# Design review: a nanobody against a RelE/ParE family toxin

The starting design is a 123-residue nanobody (VHH) that sits across helices and an N-terminal strand of its target, a bacterial RelE/ParE family toxin from a type II toxin-antitoxin system. All structures and effects on binding described here are computed, not measured.

Target sequence: MTYSLRIKASAARELARVDKSQKMRLVLAVDRLTENPHRGQQLKGELTGLRRIRVGDYRVIYEIDAGRLVVLVIRVGHRREIYRR

Starting nanobody: QVQLQESGGGLVQPGGSLRLSCAASGFTFSSYYMNWVRQAPGEGREWVSSIRPNGDITYYADSVKGRFTIARDNVKNTLYLLMDSLKSDDTAVYYCARSPVLPFELLDLIDSWGQGTQVTVSS

The predicted pose of the binder on its target:
């Protein structure tokens, strides 16, 4: 079962600001989510319902819409900055 | 030397169909994501579709999903875009593009571009 992959406009802007080499690593990791979106860590507390993957010092926060078979990337950021919002 | 050559563009009526082709040479075609990107008159470049190196997974912009089909032939080193149900706002120059990863709308991740082929949808 293959999910479609979408990125929220704000997350796309965050990703665009990342240097090219890290951006390539991030996009590759996000792309792999279409094959197994549940492999990311389930988040708790205020972020319940979302999942996270780690890519070096960066984090990708996303949600799974199983009804529409969509992975939606919500946030992309450095681990020191991503939770301050 | 990387070469990407598009063909198959032309004039078509709304609701019509076209098949674009892109002949690739100068690199190991089966090792790269291949992409279609279009540019309408007076606008920036817009990502349309991508396909994984082995062809197993395809990606589409919302504006073309269900109407366009990307495909590749790794024996003939050729990328295709089947365009059905064409609309006037599909009018653009269509570029074949190579990337090491899925670029989404991040066009700086594309490392090689073709010259483009014109598609005009006119009533």
């Amino acid at each position: 079962m293959t999910y479609s992959l979408r990125i929220k406009a704000s997350a796309a802007r965050e990703l665009a600001r990342v240097d090219k080499s890290q951006k390539m690593r991030l996009v590759l990791a996000v792309d792999r989510l279409t094959e197994n979106p549940h492999r990311g860590q389930q988040l708790k507390g205020e972020l319940t319902g979302l999942r996270r993957i780690r890519v070096g010092d960066y984090r990708v926060i996303y949600e799974i819409d199983a009804g529409r078979l969509v992975v939606l990337v919500i946030r992309v950021g450095h681990r020191r900055e991503i939770y301050r919002r | 030397q990387v070469q990407l050559q598009e063909s198959g563009g032309g004039l078509v009526q709304p609701g019509g169909s076209l098949r674009l082709s892109c002949a690739a040479s100068g690199f190991t075609f089966s090792s790269y994501y291949m992409n279609w990107v279009r540019q309408a008159p007076g606008e920036g470049r817009e990502w349309v579709s991508s396909i994984r190196p082995n062809g197993d997974i395809t990606y589409y912009a919302d504006s073309v999903k269900g109407r366009f089909t990307i495909a590749r032939d790794n024996v003939k080193n050729t990328l295709y875009l089947l365009m059905d149900s064409l609309k006037s706002d599909d009018t653009a120059v269509y570029y074949c593009a190579r990337s090491p990863v899925l670029p989404f709308e991040l066009l700086d991740l594309i490392d090689s571009w073709g010259q483009g082929t014109q598609v005009t949808v006119s009533s």

Numbering is sequential along each chain and follows no antibody scheme. The binder's CDR3 makes mostly hydrophobic contacts: Pro100, Val101, Phe104, Leu106 and Leu109 together cover target Leu5, Leu15, Ala16, Lys20, Lys23, Met24 and Val27. A polar cluster centres on target Asp31, which hydrogen bonds with binder Tyr33, Arg52 and Tyr59. Salt bridges also link binder Asp108 to target Lys23 and binder Asp62 to target Arg6.

## Round 1: Tyr59Gln + Asp108Thr

Binder Tyr59, in CDR2, hydrogen bonds to target Asp31. In CDR3, Asp108 pairs with target Lys23 and makes a backbone hydrogen bond to target Lys20. Together, the mutations are predicted to destabilize the complex severely. The variant cannot be placed reliably. Both new side chains may be too short to keep the old contacts, but their effects cannot be separated.

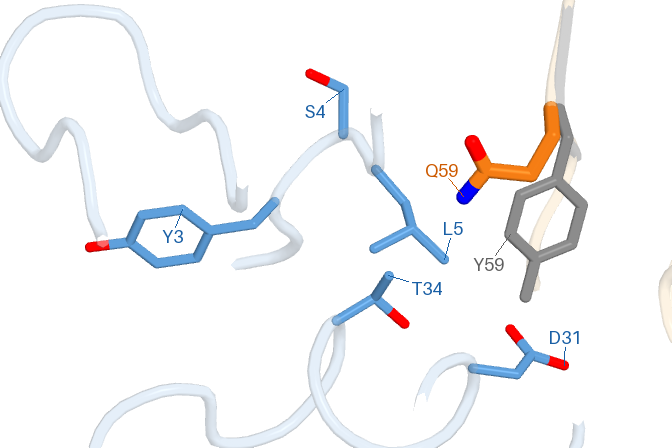
Tyr59Gln laid onto the earlier pose, with the old side chain gray, the new one orange, and target Tyr3, Ser4, Leu5, Asp31 and Thr34 blue. Only one of the repeated predictions is pictured each time, with dashes for its possible hydrogen bonds; the description keeps to bonds found in a majority of the models.

## Round 2: Pro100Arg

Pro100, early in CDR3, rests against target Met24. With arginine, the modelled interaction is essentially unchanged, and the starting design remains the current lead. Arg100 also touches Met24, so its aliphatic stem probably stands in for the proline ring.

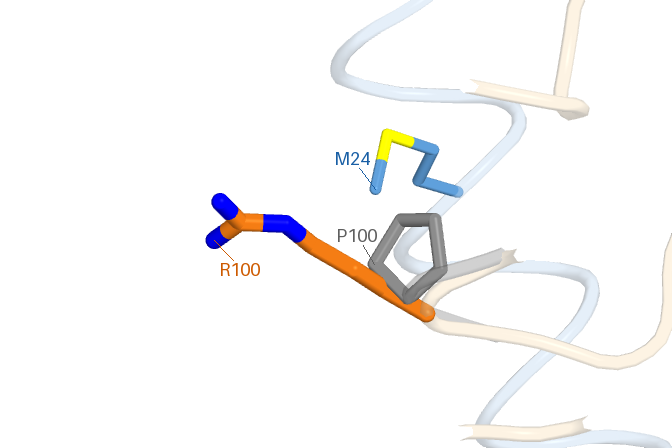
Pro100Arg beside target Met24.

## Round 3: Val101Ile

This mutation adds one carbon to CDR3's Val101, which lies against target Met24 and Val27. The modelled interaction gets much weaker. No dependable binding mode emerges, which may mean that the target helix leaves little spare room here.

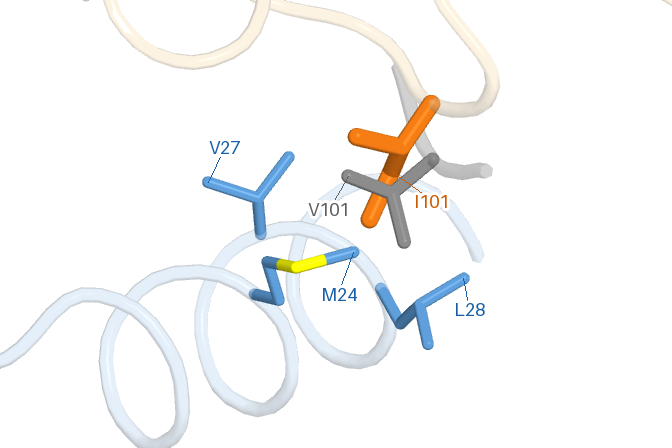
Val101Ile with target Met24, Val27 and Leu28.

## Round 4: Leu102Asn

In CDR3, Leu102 leans on target Asp31. Asparagine is predicted to leave the complex about as stable as before and is not carried forward. It only grazes target Leu5, Val27 and Asp31. Binder Phe104 gains contact with target Leu15, while binder Arg52 loses its salt bridges and its hydrogen bond to the Asp31 backbone. Those polar links may contribute little, or the new packing may offset their loss.

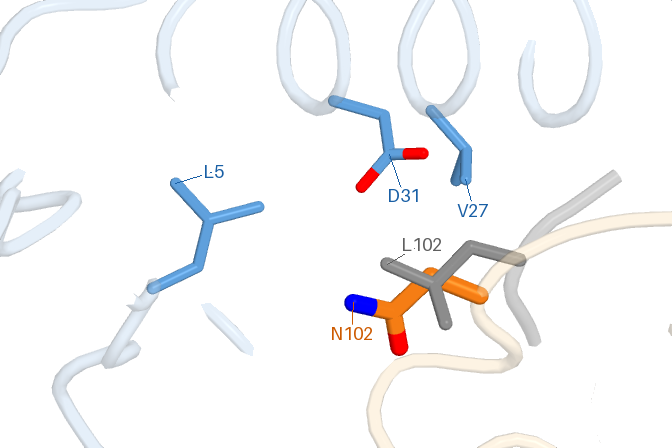
Leu102Asn near target Leu5, Val27 and Asp31.

## Round 5: Leu109His

Leu109, late in CDR3, lies along target Lys20 and Lys23. Histidine here is predicted to destabilize the complex greatly, and the binder's placement becomes uncertain. Lysine stems offer a nonpolar surface, which probably suits leucine better than a flat, polar ring.

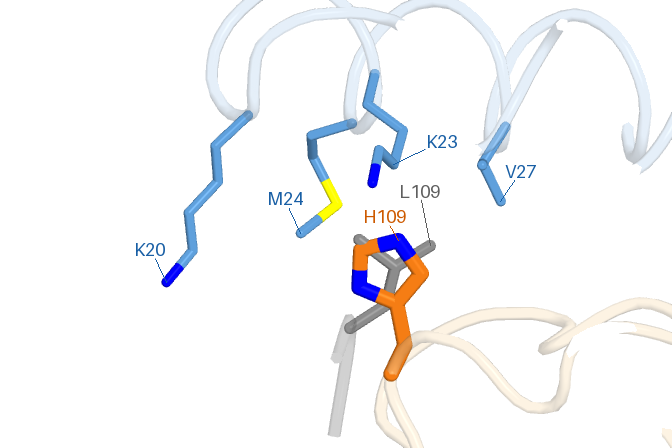
Leu109His with target Lys20, Lys23, Met24 and Val27.

## Round 6: Tyr59Lys

Lysine replaces the CDR2 tyrosine that hydrogen bonds to target Asp31. The result is a far weaker modelled interaction, with no trustworthy pose. Although lysine could in principle pair with the aspartate, a flexible charged chain appears to be a poor substitute for the aromatic ring.

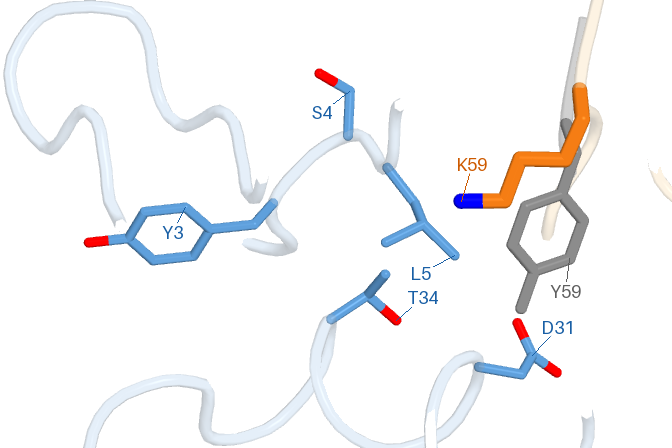
Tyr59Lys with target Tyr3, Ser4, Leu5, Asp31 and Thr34.

## Round 7: Leu106Phe

CDR3's Leu106 sits among target Leu15, Ala16 and Lys23. Phenylalanine is predicted to stabilize the complex, and this variant becomes the current lead. Phe106 keeps those contacts and also reaches target Ala12. The small alanines likely leave a shallow hydrophobic surface that the broader ring covers more fully.

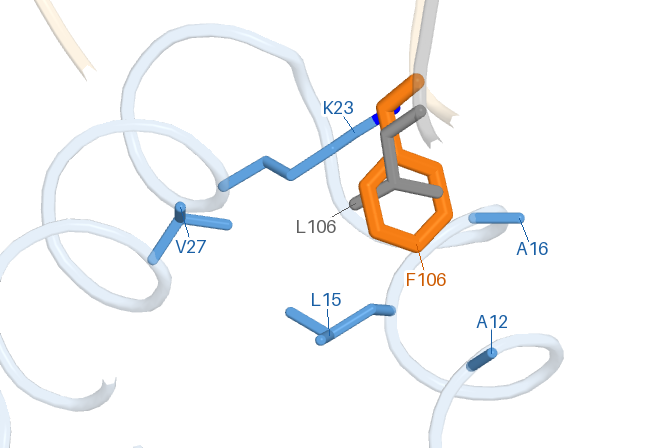
Leu106Phe among target Ala12, Leu15, Ala16, Lys23 and Val27.

## Round 8: Arg52Tyr + Pro100Tyr

Arg52, in CDR2, forms salt bridges with target Asp31 and Glu35 and hydrogen bonds to target Thr34 and the Asp31 backbone. Binder Pro100 touches target Met24. With tyrosine at both positions, the modelled interaction weakens sharply. No reliable pose remains to explain why; either bulky ring might be hard to accommodate, and neither can be blamed alone.

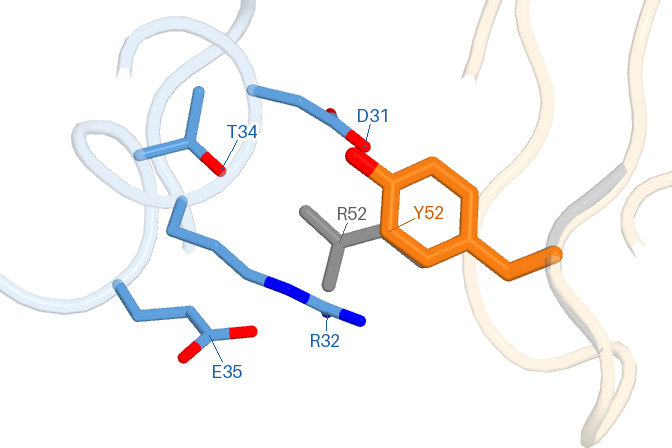
Arg52Tyr laid onto the earlier pose, with target Asp31, Arg32, Thr34 and Glu35.

## Round 9: Leu109Phe

In the current lead, Leu109 contacts target Lys23 and Met24. Swapping it for phenylalanine is predicted to destabilize the complex substantially, leaving the pose unresolved. Since a nonpolar ring fares badly just as histidine does, shape may matter more here than polarity.

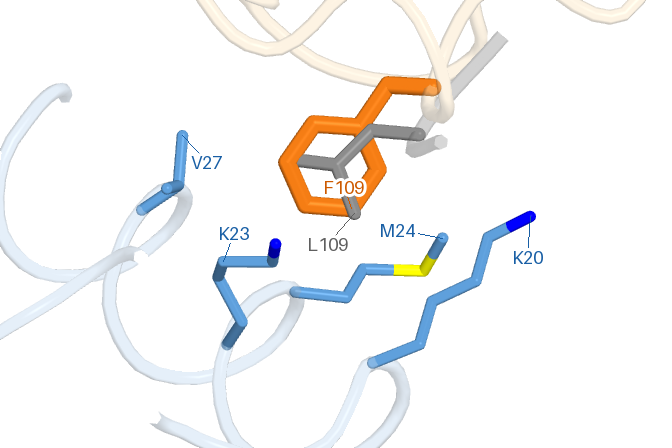
Leu109Phe beside target Lys20, Lys23, Met24 and Val27.

## Round 10: Tyr59Leu

Binder Tyr59, still hydrogen bonded to target Asp31, becomes leucine. The modelled interaction gets weaker, so tyrosine stays. Leu59 merely brushes target Leu5, and binder Pro100 loses target Met24. Binder Tyr33, Ile57 and Val101 gain packing against target Asp31, Thr34 and Val27, respectively, but this apparently cannot make up for the tyrosine's reach and flat surface.

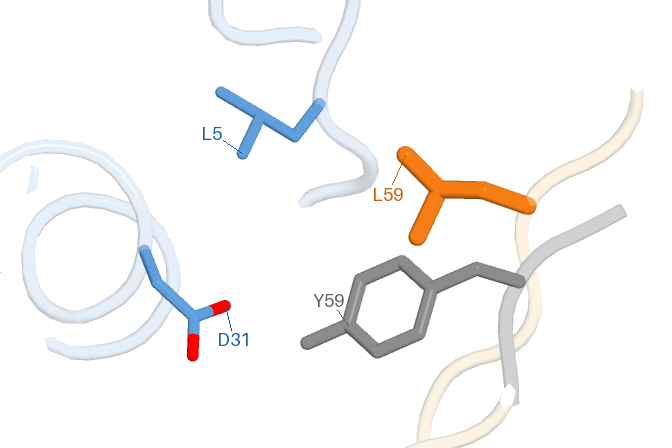
Tyr59Leu with target Leu5 and Asp31.

## Round 11: Pro53Arg + Asn54Gly

Neither Pro53 nor Asn54, both in CDR2, touches the target consistently. The pair of mutations makes the modelled interaction stronger, and both enter the current lead.

Arg53 takes over the salt bridge to target Asp31 from binder Arg52, while Gly54 makes no lasting contact. Binder Arg52 now meets target Thr2, and binder Ile57 and Tyr59 settle against target Ser4. Tyr59 gives up its hydrogen bond to Asp31, and binder Asp62 its salt bridge to target Arg6. Glycine may let the loop bend to present the new arginine, though the gain can be assigned only to the pair.

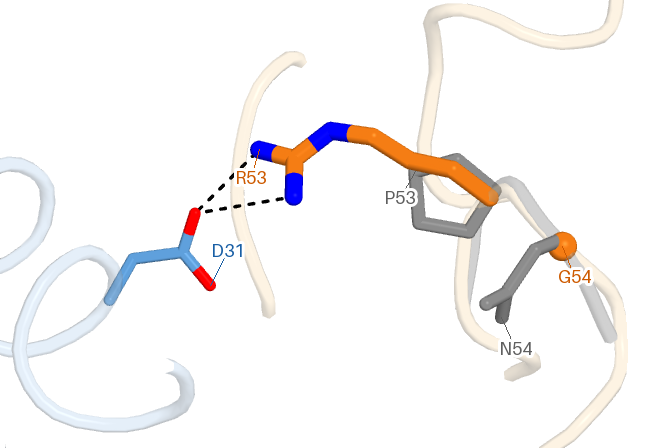
Pro53Arg + Asn54Gly near target Asp31, with the old binder laid onto the new pose.

## Round 12: Phe106Met

Binder Phe106 covers target Ala12, Leu15, Ala16 and Lys23. Methionine is predicted to destabilize the complex and is dropped. It retains Leu15 and Lys23 but loses both alanines. Nearby, binder Val101 gains target Met24, and binder Asp108 trades packing against target Lys20 for a backbone hydrogen bond. The ring's wider coverage again seems the likely advantage.

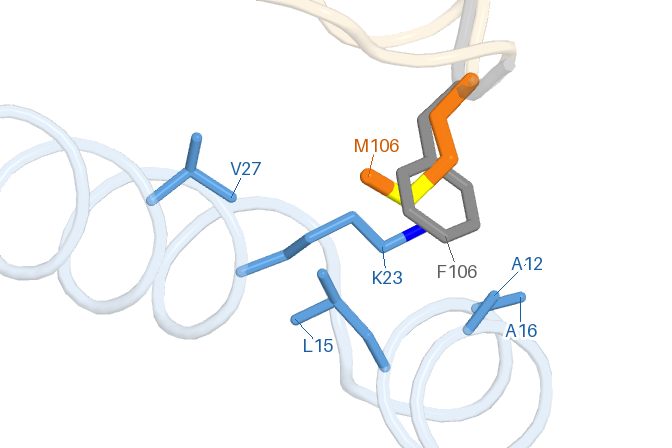
Phe106Met among target Ala12, Leu15, Ala16, Lys23 and Val27.

## Round 13: Arg52His

Binder Arg52 now touches target Thr2, hydrogen bonds to target Thr34 and pairs with target Glu35. With histidine the modelled interaction gets stronger, making this the current lead. His52 only skims those residues, while binder Phe104 gains contact with target Val27. The local contacts do not explain the improvement; perhaps, with binder Arg53 serving target Asp31, a smaller neighbour lets the nanobody seat better.

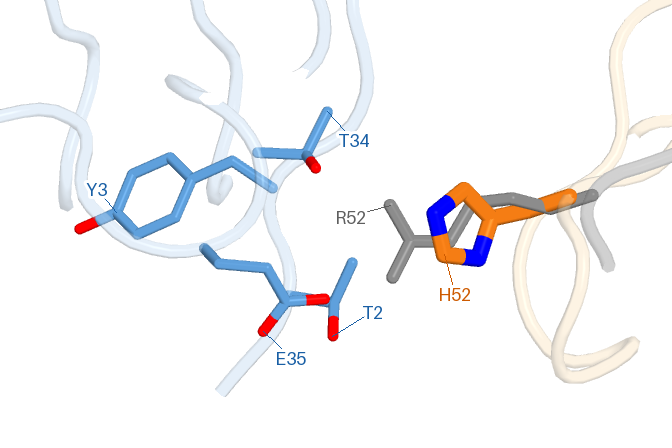
Arg52His with target Thr2, Tyr3, Thr34 and Glu35.

## Round 14: Leu109Trp

Tryptophan replaces binder Leu109, which at this stage contacts target Lys23, Met24 and Val27. The modelled interaction becomes far weaker. Trp109 keeps the same partners, but binder Pro100, Phe104 and Phe106 lose target Met24, Val27 and Lys23, respectively. The large ring probably props the rest of CDR3 away from the helix, consistent with the other rings tried here.

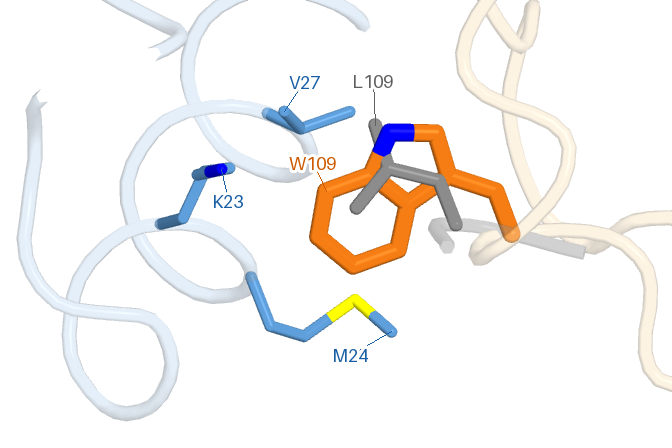
Leu109Trp against target Lys23, Met24 and Val27.

## Round 15: Phe104Pro

Phe104, in CDR3, spans the target's strand residues Leu5, Arg6 and Ile7 and its helical Val27. Proline is predicted to destabilize the complex severely. It has no persistent target contact, and binder Tyr59 also loses target Leu5. New contacts from binder Val101 to target Asp31 and binder Asp108 to target Lys20 do not compensate, suggesting that the phenyl ring is an anchor.

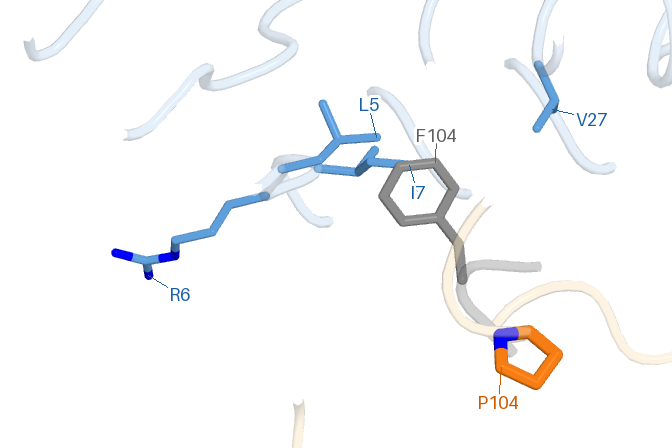
Phe104Pro with target Leu5, Arg6, Ile7 and Val27.

## Round 16: Asp108Tyr

Binder Asp108 rests against target Lys20 and forms a salt bridge with target Lys23. On mutation to tyrosine, the modelled interaction gets much weaker. Tyr108 touches and hydrogen bonds to Lys23, but binder Pro100, Phe104 and Phe106 lose the same contacts as in round 14. Both the missing charge and the added bulk are plausible causes.

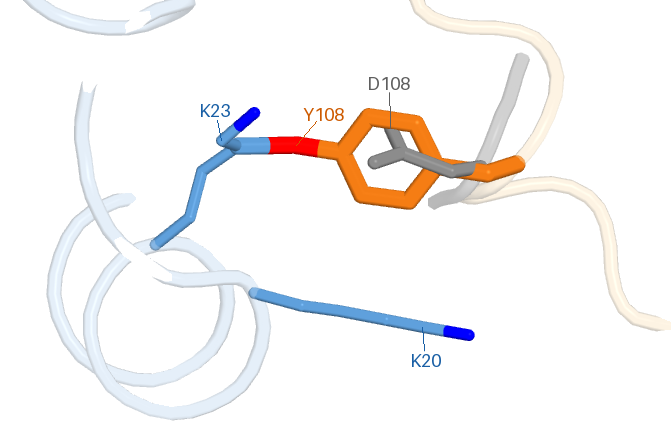
Asp108Tyr beside target Lys20 and Lys23.

## The final design

The best design comes from round 13 and carries Arg52His + Pro53Arg + Asn54Gly + Leu106Phe. Its modelled interaction is far stronger than the starting design's, and its interface is predicted with confidence.

Final nanobody: QVQLQESGGGLVQPGGSLRLSCAASGFTFSSYYMNWVRQAPGEGREWVSSIHRGGDITYYADSVKGRFTIARDNVKNTLYLLMDSLKSDDTAVYYCARSPVLPFEFLDLIDSWGQGTQVTVSS

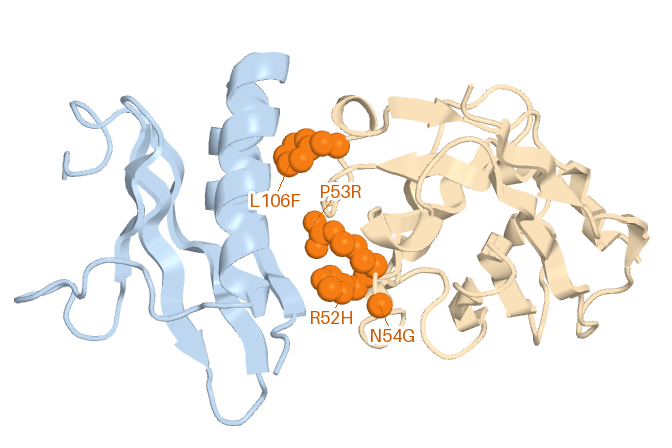
The whole final complex, with the target pale blue, the binder pale orange and the side chains that differ from the start as orange spheres.

## What this target wants from a binder

The predictions favor a hydrophobic CDR3 with rings in specific places: Phe104 bridging the target's strand and Val27, and Phe106 covering target Ala12, Leu15, Ala16 and Lys23. Along the target helix from Lys23 to Leu28, they favor the aliphatic Val101 and Leu109 on the binder, with the small, acidic Asp108 paired to target Lys23.

On the polar side, the favored arrangement has binder Tyr33 and Arg53 engaging target Asp31, with Gly54 alongside and, in that setting, histidine at position 52. Binder Ile57 and Tyr59 line the target's N-terminal segment, where Tyr59 ends up hydrogen bonding to the backbone of target Leu5.

The predictions argue against rings at binder position 109, even the small step to isoleucine at 101, and the replacements tried for Tyr59, Phe104 and Asp108. Binder positions 100 and 102 look more forgiving, accepting arginine and asparagine, respectively, without a predicted gain.